Researcher: The target is a calcium-binding protein from Betaproteobacteria: MRRPCLGNDLLDGGAGNDTYRFSRGDGQDSIWESDTTVGNQEVLSFDSTVAYDQLWFKTVGNNLEVSVIGTTDKLTVSNWYVSSQWHVEQVAASDKILVDTQVQALVDAMASMTPPPLGQTALSSAQVSALQPVLASSWQ

The starting antibody Fv, numbered sequentially along each chain, is: VH: EVQLVESGGGLVQPGGSLRLSCAASGFTLSDYGIHWVRQAPGKGLEWVAGIIAGSGRTYYADSVKGRFTISADTSKNTAYLQMNSLRAEDTAVYYCARGYSRTSRSFLYWGQGTLVTVSS VL: DIQMTQSPSSLSASVGDRVTITCRASQFVNKFFLAWYQQKPGKAPKLLIYGASNLQSGVPSRFSGSGSGTDFTLTISSLQPEDFATYYCQQVYLLPYTFGQGTKVEIK

In silico complex, binder last:
């Protein structure tokens, strides 16, 4: 399944799938791969409405959560911290791309901060100032 | 330094089979994606199949799914395309190509191609 | 499937001309999965541009790419005699990975 449904869905990359799409309004979804050959060249892609600086990265248990700021929309990549074989290899925003090895720098920087509240669709000036170095060094 | 060399093309009757080889040198096959792209005479390029050699994950165009099988033998640094139930529309030059890196899907290196002709 | 449509199908230009080739996708393609290739008669294709705008190492700087969403452009800023070839765009965003039908560039 390459496209999440609206609402809380479990996404399975399965054989033959290589791009997971996520859009504003998709709600809260999860990705996991059901076989141990994970490590394919998989991509988590956001649509044209989500820029790189509108994504928030968070660790929850063994999982990586990627949220669209100011909304309840989030995508959970299951077992991210169990092994790198469960990673998507790239995260593509509308305007920049992130490789999996750069994700942790964003998680660490954002963990020291309060996430944008519901309804805040852009980073505040203070958030931009605090995050700019890691955003610039991580996103391509 | 990096080379891909296709072999195994030829003339075959409809319904026949051929196995194409893509011998790789100058890099370790298991670190990259390997793809087959075909070009019918006077026509454009068509992606046919891909394999991530390290994981063994495979992908196919709908036009060949169920008839073609891509595989890799990392001990021989070689990828293969087994083509069964061949049809006239499969007539083409078949190229193998390598992805830019483990994560890049753009085709940086190409072989020179091997011609497959399906004709009665 | 994502259809990739190139325009024009062919063109003739003089050495030194600026040449623009467009590629339109039938649906959204994240630009990081858009590539351009050059193919000369009897040869395999050669990667020019990856990620819509990134110039591949060893490719002359007169080549450039731009675009996002559904509309992408390859530009040759000053056409040279060795640029006679057919040019293809390709999306590697969603399977099957599809090419445009090609644009043949002829040097006057």
């Amino acid at each position: 399944m390459r496209r999440p449904c609206l609402g809380n869905d479990l996404l399975d990359g399965g054989a033959g799938n290589d791009t997971y799409r996520f859009s504003r309004g998709d709600g809260q979804d999860s990705i996991w791969e059901s076989d141990t050959t994970v490590g394919n060249q998989e991509v988590l892609s956001f649509d044209s409405t989500v820029a790189y600086d509108q994504l928030w990265f968070k660790t929850v248990g063994n999982n990586l959560e990627v949220s669209v700021i100011g909304t309840t929309d989030k995508l959970t990549v299951s077992n991210w911290y169990v092994s790198s074989q469960w990673h998507v290899e790239q995260v593509a925003a509308s305007d920049k791309i992130l490789v999996d090895t750069q994700v942790q720098a964003l998680v660490d920087a954002m963990a020291s901060m309060t996430p944008p509240p519901l309804g805040q669709t852009a980073l505040s000036s203070a958030q931009v100032s605090a995050l700019q170095p890691v955003l610039a060094s991580s996103w391509q | 330094e990096v080379q891909l060399v296709e072999s195994g093309g030829g003339l075959v009757q409809p319904g026949g089979s051929l196995r194409l080889s893509c011998a790789a040198s100058g890099f370790t096959l298991s670190d990259y994606g390997i793809h087959w792209v075909r070009q019918a005479p006077g026509k454009g390029l068509e992606w046919v199949a891909g394999i991530i050699a390290g994981s063994g994950r495979t992908y196919y165009a709908d036009s060949v799914k169920g008839r073609f099988t891509i595989s890799a033998d990392t001990s021989k640094n070689t990828a293969y395309l087994q083509m069964n139930s061949l049809r006239a529309e499969d007539t083409a030059v078949y190229y193998c190509a390598r992805g830019y890196s483990r994560t890049s899907r753009s085709f940086l290196y190409w072989g020179q191609g091997t011609l497959v002709t399906v004709s009665s | 499937d994502i259809q990739m449509t190139q325009s024009p199908s062919s063109l003739s230009a003089s050495v030194g001309d600026r040449v623009t080739i467009t590629c339109r996708a039938s649906q959204f393609v994240n630009k990081f999965f858009l590539a351009w290739y050059q193919q000369k008669p009897g040869k395999a294709p050669k990667l020019l541009i990856y990620g819509a705008s990134n110039l591949q190492s060893g490719v002359p700087s007169r080549f450039s790419g731009s675009g996002s969403g559904t509309d992408f452009t390859l530009t040759i800023s000053s056409l040279q005699p060795e640029d006679f070839a057919t040019y293809y765009c390709q999306q590697v965003y969603l399977l099957p990975y599809t090419f445009g039908q090609g644009t043949k560039v002829e040097i006057k």

Modeller: Every structure and outcome here is a computed prediction, with no binding measurements behind it.

Researcher: Claim: H:p.Ser104Arg/L:p.Phe28Tyr/L:p.Tyr93Leu binds better than the starting design. Agree or disagree?

Modeller: Agree, it is predicted to bind better and becomes the running best. Target residues go unprefixed: in CDR-L3, L:Leu93 keeps the tyrosine's packing and backbone hydrogen bond with Thr19 but gives up Ser45. L:Tyr28 lies against Asp47 and Ser48 as phenylalanine did, and H:Arg104 has no lasting contact. These contacts don't explain the gain.

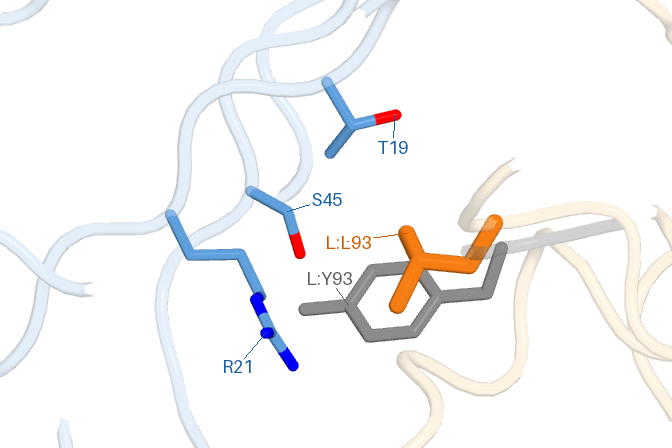
L:p.Tyr93Leu near Thr19, Arg21 and Ser45, with the old side chain gray, the new one orange and target residues blue. In every panel, a dashed line is a polar contact in that particular model; a bond that most other predictions lack is treated as absent in the text.

Researcher: How does adding H:p.Thr103Tyr/L:p.Tyr97His change affinity?

Modeller: It probably raises it, making this the running best. In CDR-H3, H:Thr103 contacted Gln90; tyrosine reaches Glu89, Val99 and the helical Asp100, hydrogen-bonding to the last. Neighbouring H:Arg102 gains a salt bridge to Asp100, while L:His97 loses the tyrosine's hydrogen bond to Asp18. A ring with a polar tip plausibly suits this partly greasy, partly acidic patch, though neither swap is isolated.

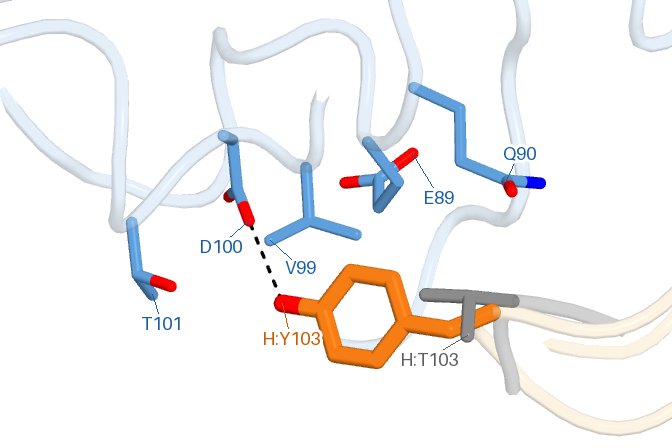
H:p.Thr103Tyr near Glu89, Gln90, Val99 and Asp100.

Researcher: Is H:p.Gly54Leu/H:p.Tyr100Ser/H:p.Tyr103Thr better, worse or the same as the running best?

Modeller: Worse, by prediction. H:Leu54 in CDR-H2 adds packing on Thr37 and Val38, but H:Ser100 loses the tyrosine's hydrogen bonds to Asp18 and Gln41. H:Thr103 retreats to Gln90, and H:Arg102 loses its salt bridges to Glu89 and Asp100. The CDR-H3 losses seem to outweigh the new packing.

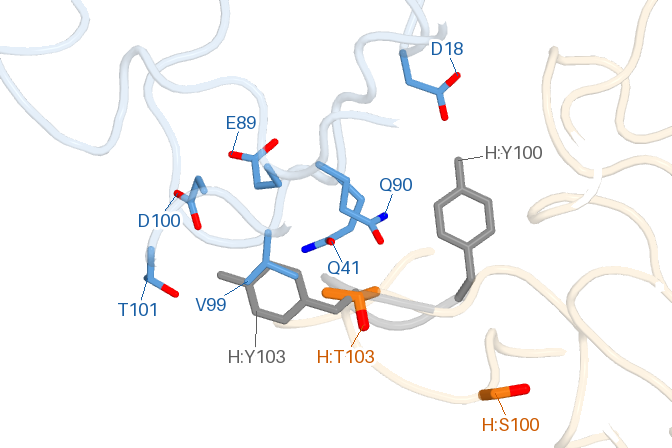
H:p.Tyr103Thr and H:p.Tyr100Ser with Asp18, Gln41, Glu89 and Asp100.

Researcher: Should I expect H:p.Ile52Val/H:p.Arg104Tyr/L:p.Leu95Gly to boost binding?

Modeller: No, expect a steep decline. H:52 and H:104 only graze the target before and after, and L:95 has no stable contact either way. Elsewhere, H:Arg102 stops packing on Glu89 and H:Tyr103 on Asp100. The swapped residues may support loop shape, but their contacts don't account for such a drop.

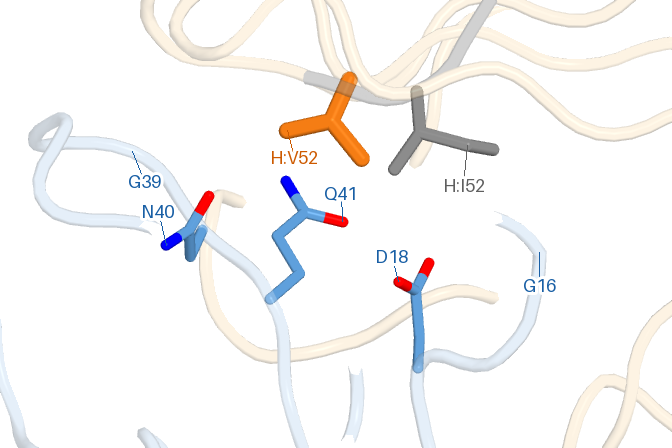
H:p.Ile52Val near Gly16, Gly39, Asn40 and Gln41.

Researcher: Claim: H:p.Tyr100Phe/H:p.Tyr103Phe beats the running best. Agree or disagree?

Modeller: Disagree; it is predicted to bind worse. Each swap removes just a hydroxyl. H:Phe100 no longer holds Asp18 or Gln41. H:Phe103 still packs on Glu89 and Val99 and picks up Gln90, but loses the hydrogen bond to Asp100. Both tyrosines had bonded to aspartates, so at least one hydroxyl appears to matter.

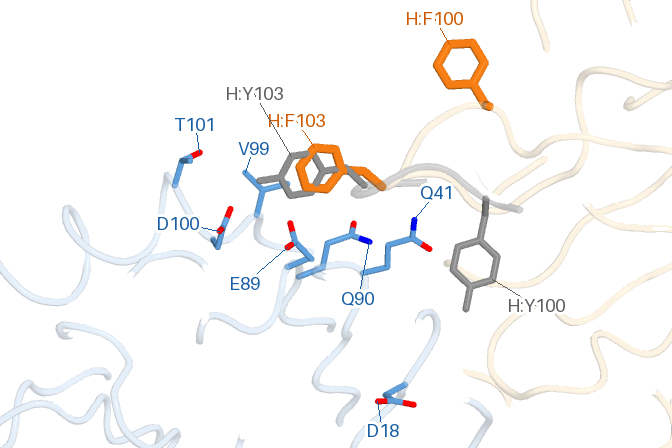
H:p.Tyr103Phe and H:p.Tyr100Phe with Asp18, Gln41, Val99 and Asp100.

Researcher: What does H:p.Asp31Ser/L:p.Gln27Asn/L:p.Asn30Trp do to affinity?

Modeller: It probably lowers it sharply, and the model cannot place this design reliably. H:Asp31 only brushed Gln41. In CDR-L1, however, L:Gln27 hydrogen-bonded to Arg21, and L:Asn30 to the backbone of Phe46, Ala92 and Ala93. A shorter amide may fall short of Arg21, and bulky tryptophan is unlikely to reproduce asparagine's backbone bonds.

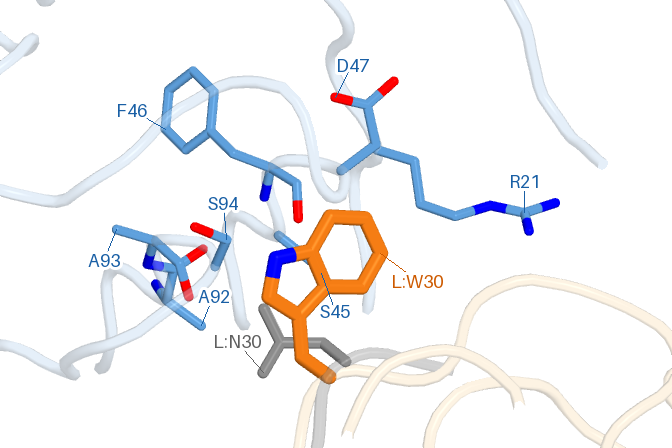
L:p.Asn30Trp, laid onto the earlier design's pose, near Phe46, Ala92 and Ala93.

Researcher: Does H:p.Arg102Leu/L:p.Phe33Leu come out better, worse or the same?

Modeller: Far worse, in the prediction. Uncharged H:Leu102 trades the salt bridges with Glu89 and Asp100 for a backbone hydrogen bond to Gln90, and H:Tyr103 lets go of Asp100. In CDR-L1, L:Phe33 packed on Val43 and Ala92, whereas leucine merely skims Val43. Lost charge pairing and thinner hydrophobic contact could both contribute.

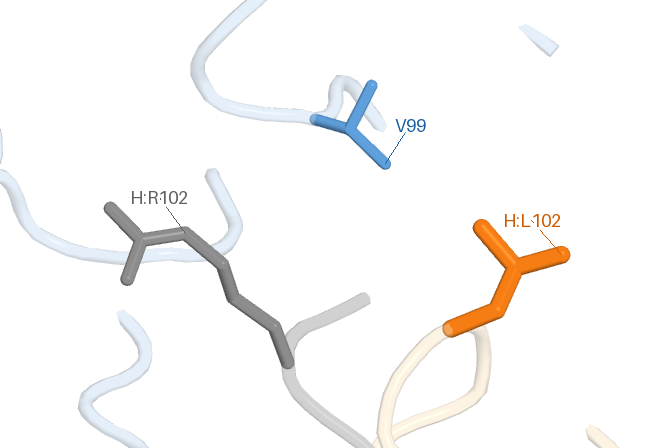
H:p.Arg102Leu near Val99, with the old binder laid onto the new pose.

Researcher: Should I expect a boost from L:p.Lys31Ile/L:p.Phe33Pro?

Modeller: No, expect a large decline, with no trustworthy bound structure. L:Lys31 rested against Asp95, an acidic neighbour that should suit lysine better than isoleucine. Proline removes the ring that covered Val43 and Ala92, and its restricted backbone may also reshape CDR-L1.

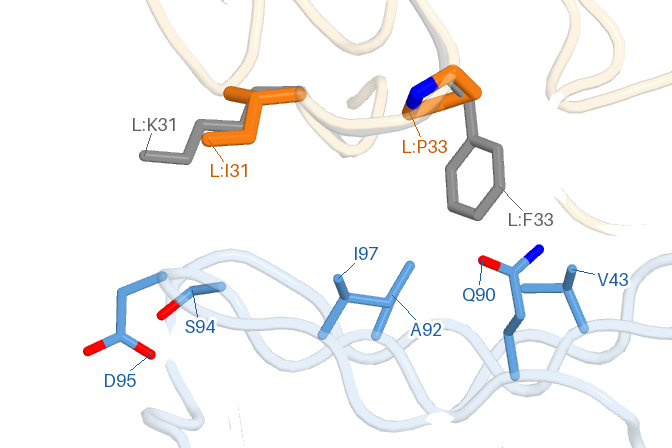
L:p.Phe33Pro and L:p.Lys31Ile, laid onto the earlier design's pose, near Val43, Ala92 and Asp95.

Researcher: Claim: L:p.Gln27Leu/L:p.Phe33Tyr is a better binder than the running best. Agree?

Modeller: Disagree; predicted binding is much worse. L:Tyr33 keeps Val43 and Ala92 and adds a hydrogen bond to Gln90, but L:Leu27 cannot make glutamine's bond to Arg21. L:Asn30 also loses its bond to Phe46, L:Lys31 leaves Asp95, and L:Leu94 leaves Arg21. Either swap might unsettle the light chain's fit, and the added bond apparently doesn't compensate.

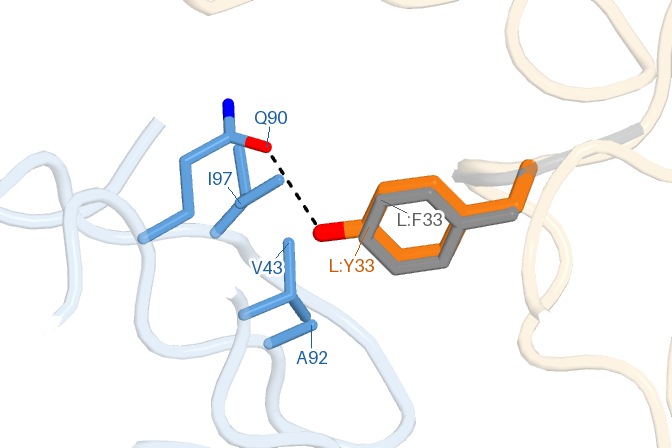
L:p.Phe33Tyr near Val43, Gln90, Ala92 and Ile97.

Researcher: How does H:p.Ile52His/L:p.Phe32Trp/L:p.Leu95His change affinity?

Modeller: It probably lowers it. H:His52 gains packing on Asn40, and L:His95 comes just within reach of Asp18. L:Phe32 lay across Asp95, Lys96 and Ile97; tryptophan keeps only the latter two, and H:Arg57 slips off Ala15. The larger ring may fit less well, though the histidines could also be responsible.

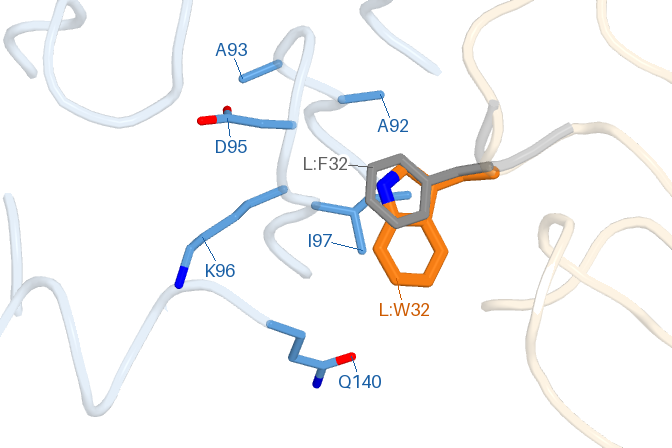
L:p.Phe32Trp near Asp95, Lys96 and Ile97.

Researcher: Is H:p.Tyr59Ile/H:p.Arg105Lys/L:p.Tyr28Ser better, worse or the same?

Modeller: Much worse in the model, and the binder shifts on the target. H:Arg105 in CDR-H3 hydrogen-bonded to Thr19 and the backbone of Asp18 and Gln41, and packed on Val43. Lysine keeps only the Gln41 bond, suggesting that charge alone cannot replace arginine's branched set of donors. In CDR-H2, H:Ile59 loses the tyrosine's bonds to the Ala15 and Gly16 backbone, and L:Ser28 leaves Asp47 and Ser48, so the cost may be shared.

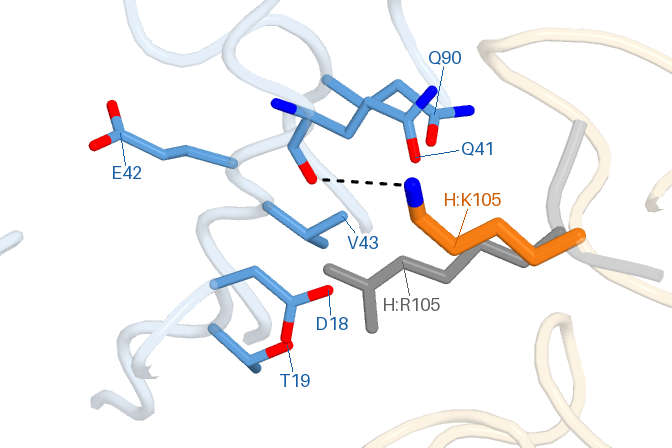
H:p.Arg105Lys near Asp18, Thr19, Gln41 and Val43.

Researcher: Should I expect H:p.Arg105Thr/L:p.Tyr28Ile to strengthen binding?

Modeller: No, expect a severe drop; no dependable placement emerges. Threonine is probably too short to span Asp18, Thr19 and Gln41 as arginine did, and isoleucine lacks the flat ring that lay against Asp47 and Ser48. Both positions changed in the previous design too, so their effects remain entangled.

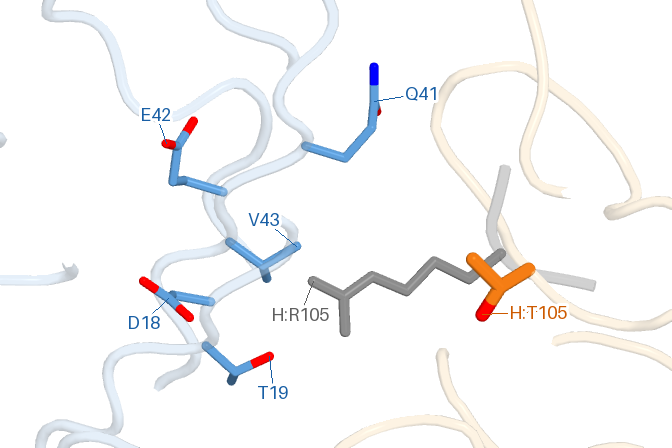
H:p.Arg105Thr near Asp18, Thr19, Gln41 and Val43.

Researcher: Claim: H:p.Ala53Val/H:p.Tyr100Asn/H:p.Tyr103Ile improves on the running best. Agree or disagree?

Modeller: Disagree; it is modelled as binding worse. H:Ala53 only skirted Gly39 and Gln41, but the tyrosines engaged Asp18 and Asp100. None of the replacements keeps a steady contact, and H:Arg102 again loses its salt bridges. Polarity alone at H:100 and hydrophobicity alone at H:103 seem poor substitutes for tyrosine's reach.

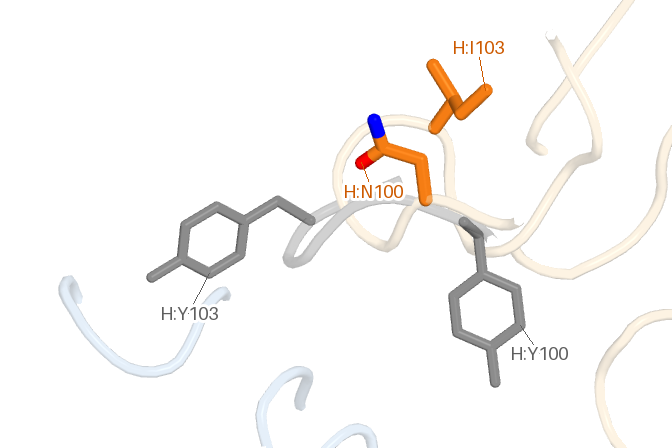
H:p.Tyr103Ile and H:p.Tyr100Asn, with the old binder laid onto the new pose and no target residue near enough to draw.

Researcher: What happens to affinity with H:p.Arg57Tyr/H:p.Tyr103Thr/L:p.Tyr28Phe?

Modeller: It probably falls a long way, and the bound arrangement is uncertain. H:Arg57 in CDR-H2 packed on Gly14 and Ala15, where a rigid ring may settle less easily. The other swaps restore starting residues, removing the tyrosine that reached Asp100 and the hydroxyl from the ring beside Asp47. No single cause can be picked out.

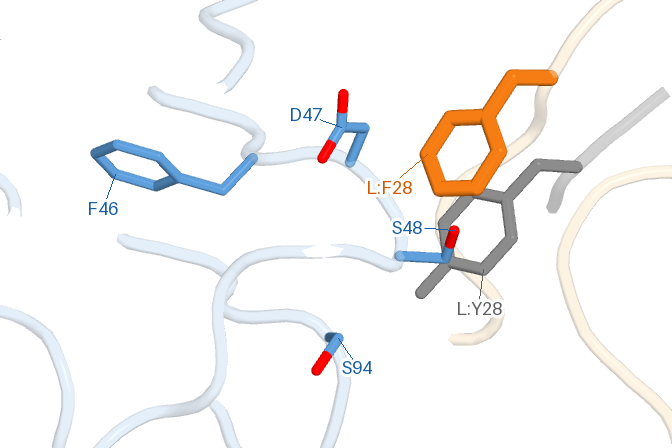
L:p.Tyr28Phe near Phe46, Asp47, Ser48 and Ser94.

Researcher: Is H:p.Gly54Tyr/H:p.Tyr103Thr/L:p.Tyr28Phe better, worse or the same?

Modeller: Far worse, as computed. H:Tyr54 packs on the Thr37 to Gly39 loop, which glycine hardly reached, and L:Phe28 keeps Asp47 and Ser48. H:Thr103 retains Val99 but loses Glu89 and Asp100, and H:Arg57 leaves Ala15. As with leucine at H:54, extra packing fails to rescue a design lacking H:Tyr103.

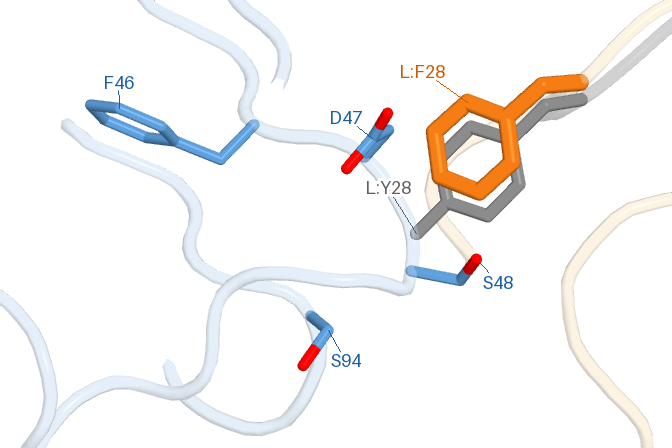
L:p.Tyr28Phe with Asp47, Ser48 and neighbouring target residues.

Researcher: Should I expect H:p.Tyr100Ser/H:p.Tyr103Thr/L:p.Tyr28Phe to boost binding?

Modeller: No, expect a large decline. H:Ser100 gives up Asp18 and Gln41, H:Thr103 falls back to Gln90, and H:Arg102 loses its bridge to Asp100. The same heavy-chain pair cost less alongside H:p.Gly54Leu, so either that leucine helped or the L:Tyr28 hydroxyl matters. Contacts don't settle it, since L:Phe28 still packs on Asp47 and Ser48.

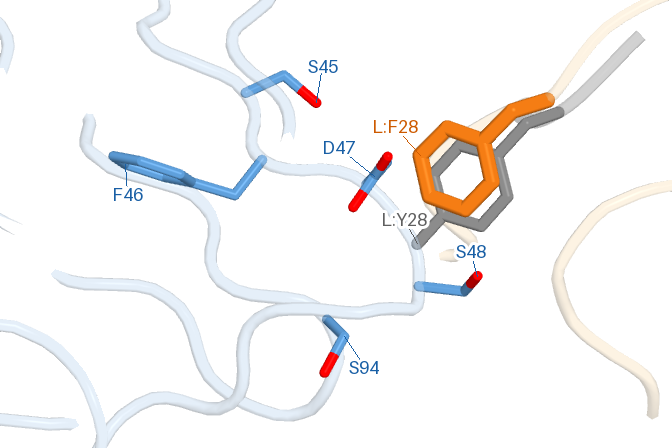
L:p.Tyr28Phe near Ser45, Phe46, Asp47 and Ser48.

Researcher: Which design is best overall?

Modeller: The second, carrying H:p.Thr103Tyr/H:p.Ser104Arg/L:p.Phe28Tyr/L:p.Tyr93Leu/L:p.Tyr97His. It is predicted to bind far better than the start, with a confidently modelled interface.

Its sequence is: VH: EVQLVESGGGLVQPGGSLRLSCAASGFTLSDYGIHWVRQAPGKGLEWVAGIIAGSGRTYYADSVKGRFTISADTSKNTAYLQMNSLRAEDTAVYYCARGYSRYRRSFLYWGQGTLVTVSS VL: DIQMTQSPSSLSASVGDRVTITCRASQYVNKFFLAWYQQKPGKAPKLLIYGASNLQSGVPSRFSGSGSGTDFTLTISSLQPEDFATYYCQQVLLLPHTFGQGTKVEIK

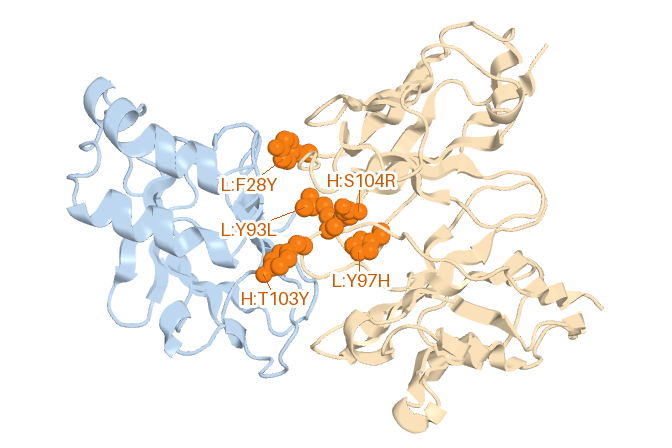
The final complex, with the target pale blue, the binder pale orange and side chains that differ from the start as orange spheres.

Researcher: What does this target want from a binder?

Modeller: The swaps always came in groups, so these preferences are inferred. In CDR-H3, the predictions favor long side chains that donate hydrogen bonds: H:Tyr100 for Asp18 and Gln41, H:Arg102 and H:Tyr103 for the acidic Glu89 and Asp100 patch, and H:Arg105 for Thr19 and the nearby backbone. In CDR-H2, they favor keeping H:Arg57 and H:Tyr59 against the Gly14 to Gly16 loop.

On the light chain, they favor amides at L:Gln27 for Arg21 and L:Asn30 for the target's backbone, L:Tyr28 against Asp47 and Ser48, and L:Lys31 beside Asp95. Plain phenyl rings suit L:32, over Asp95 to Ile97, and L:33, over Val43 and Ala92, while leucines at L:93 and L:94 cover Thr19.

They argue against shortening the CDR-H3 contact residues, stripping their hydroxyls or charge, and putting extra bulk or proline into CDR-L1. They also discourage trading an established polar network for new packing, or assuming that a residue with little target contact is free to change.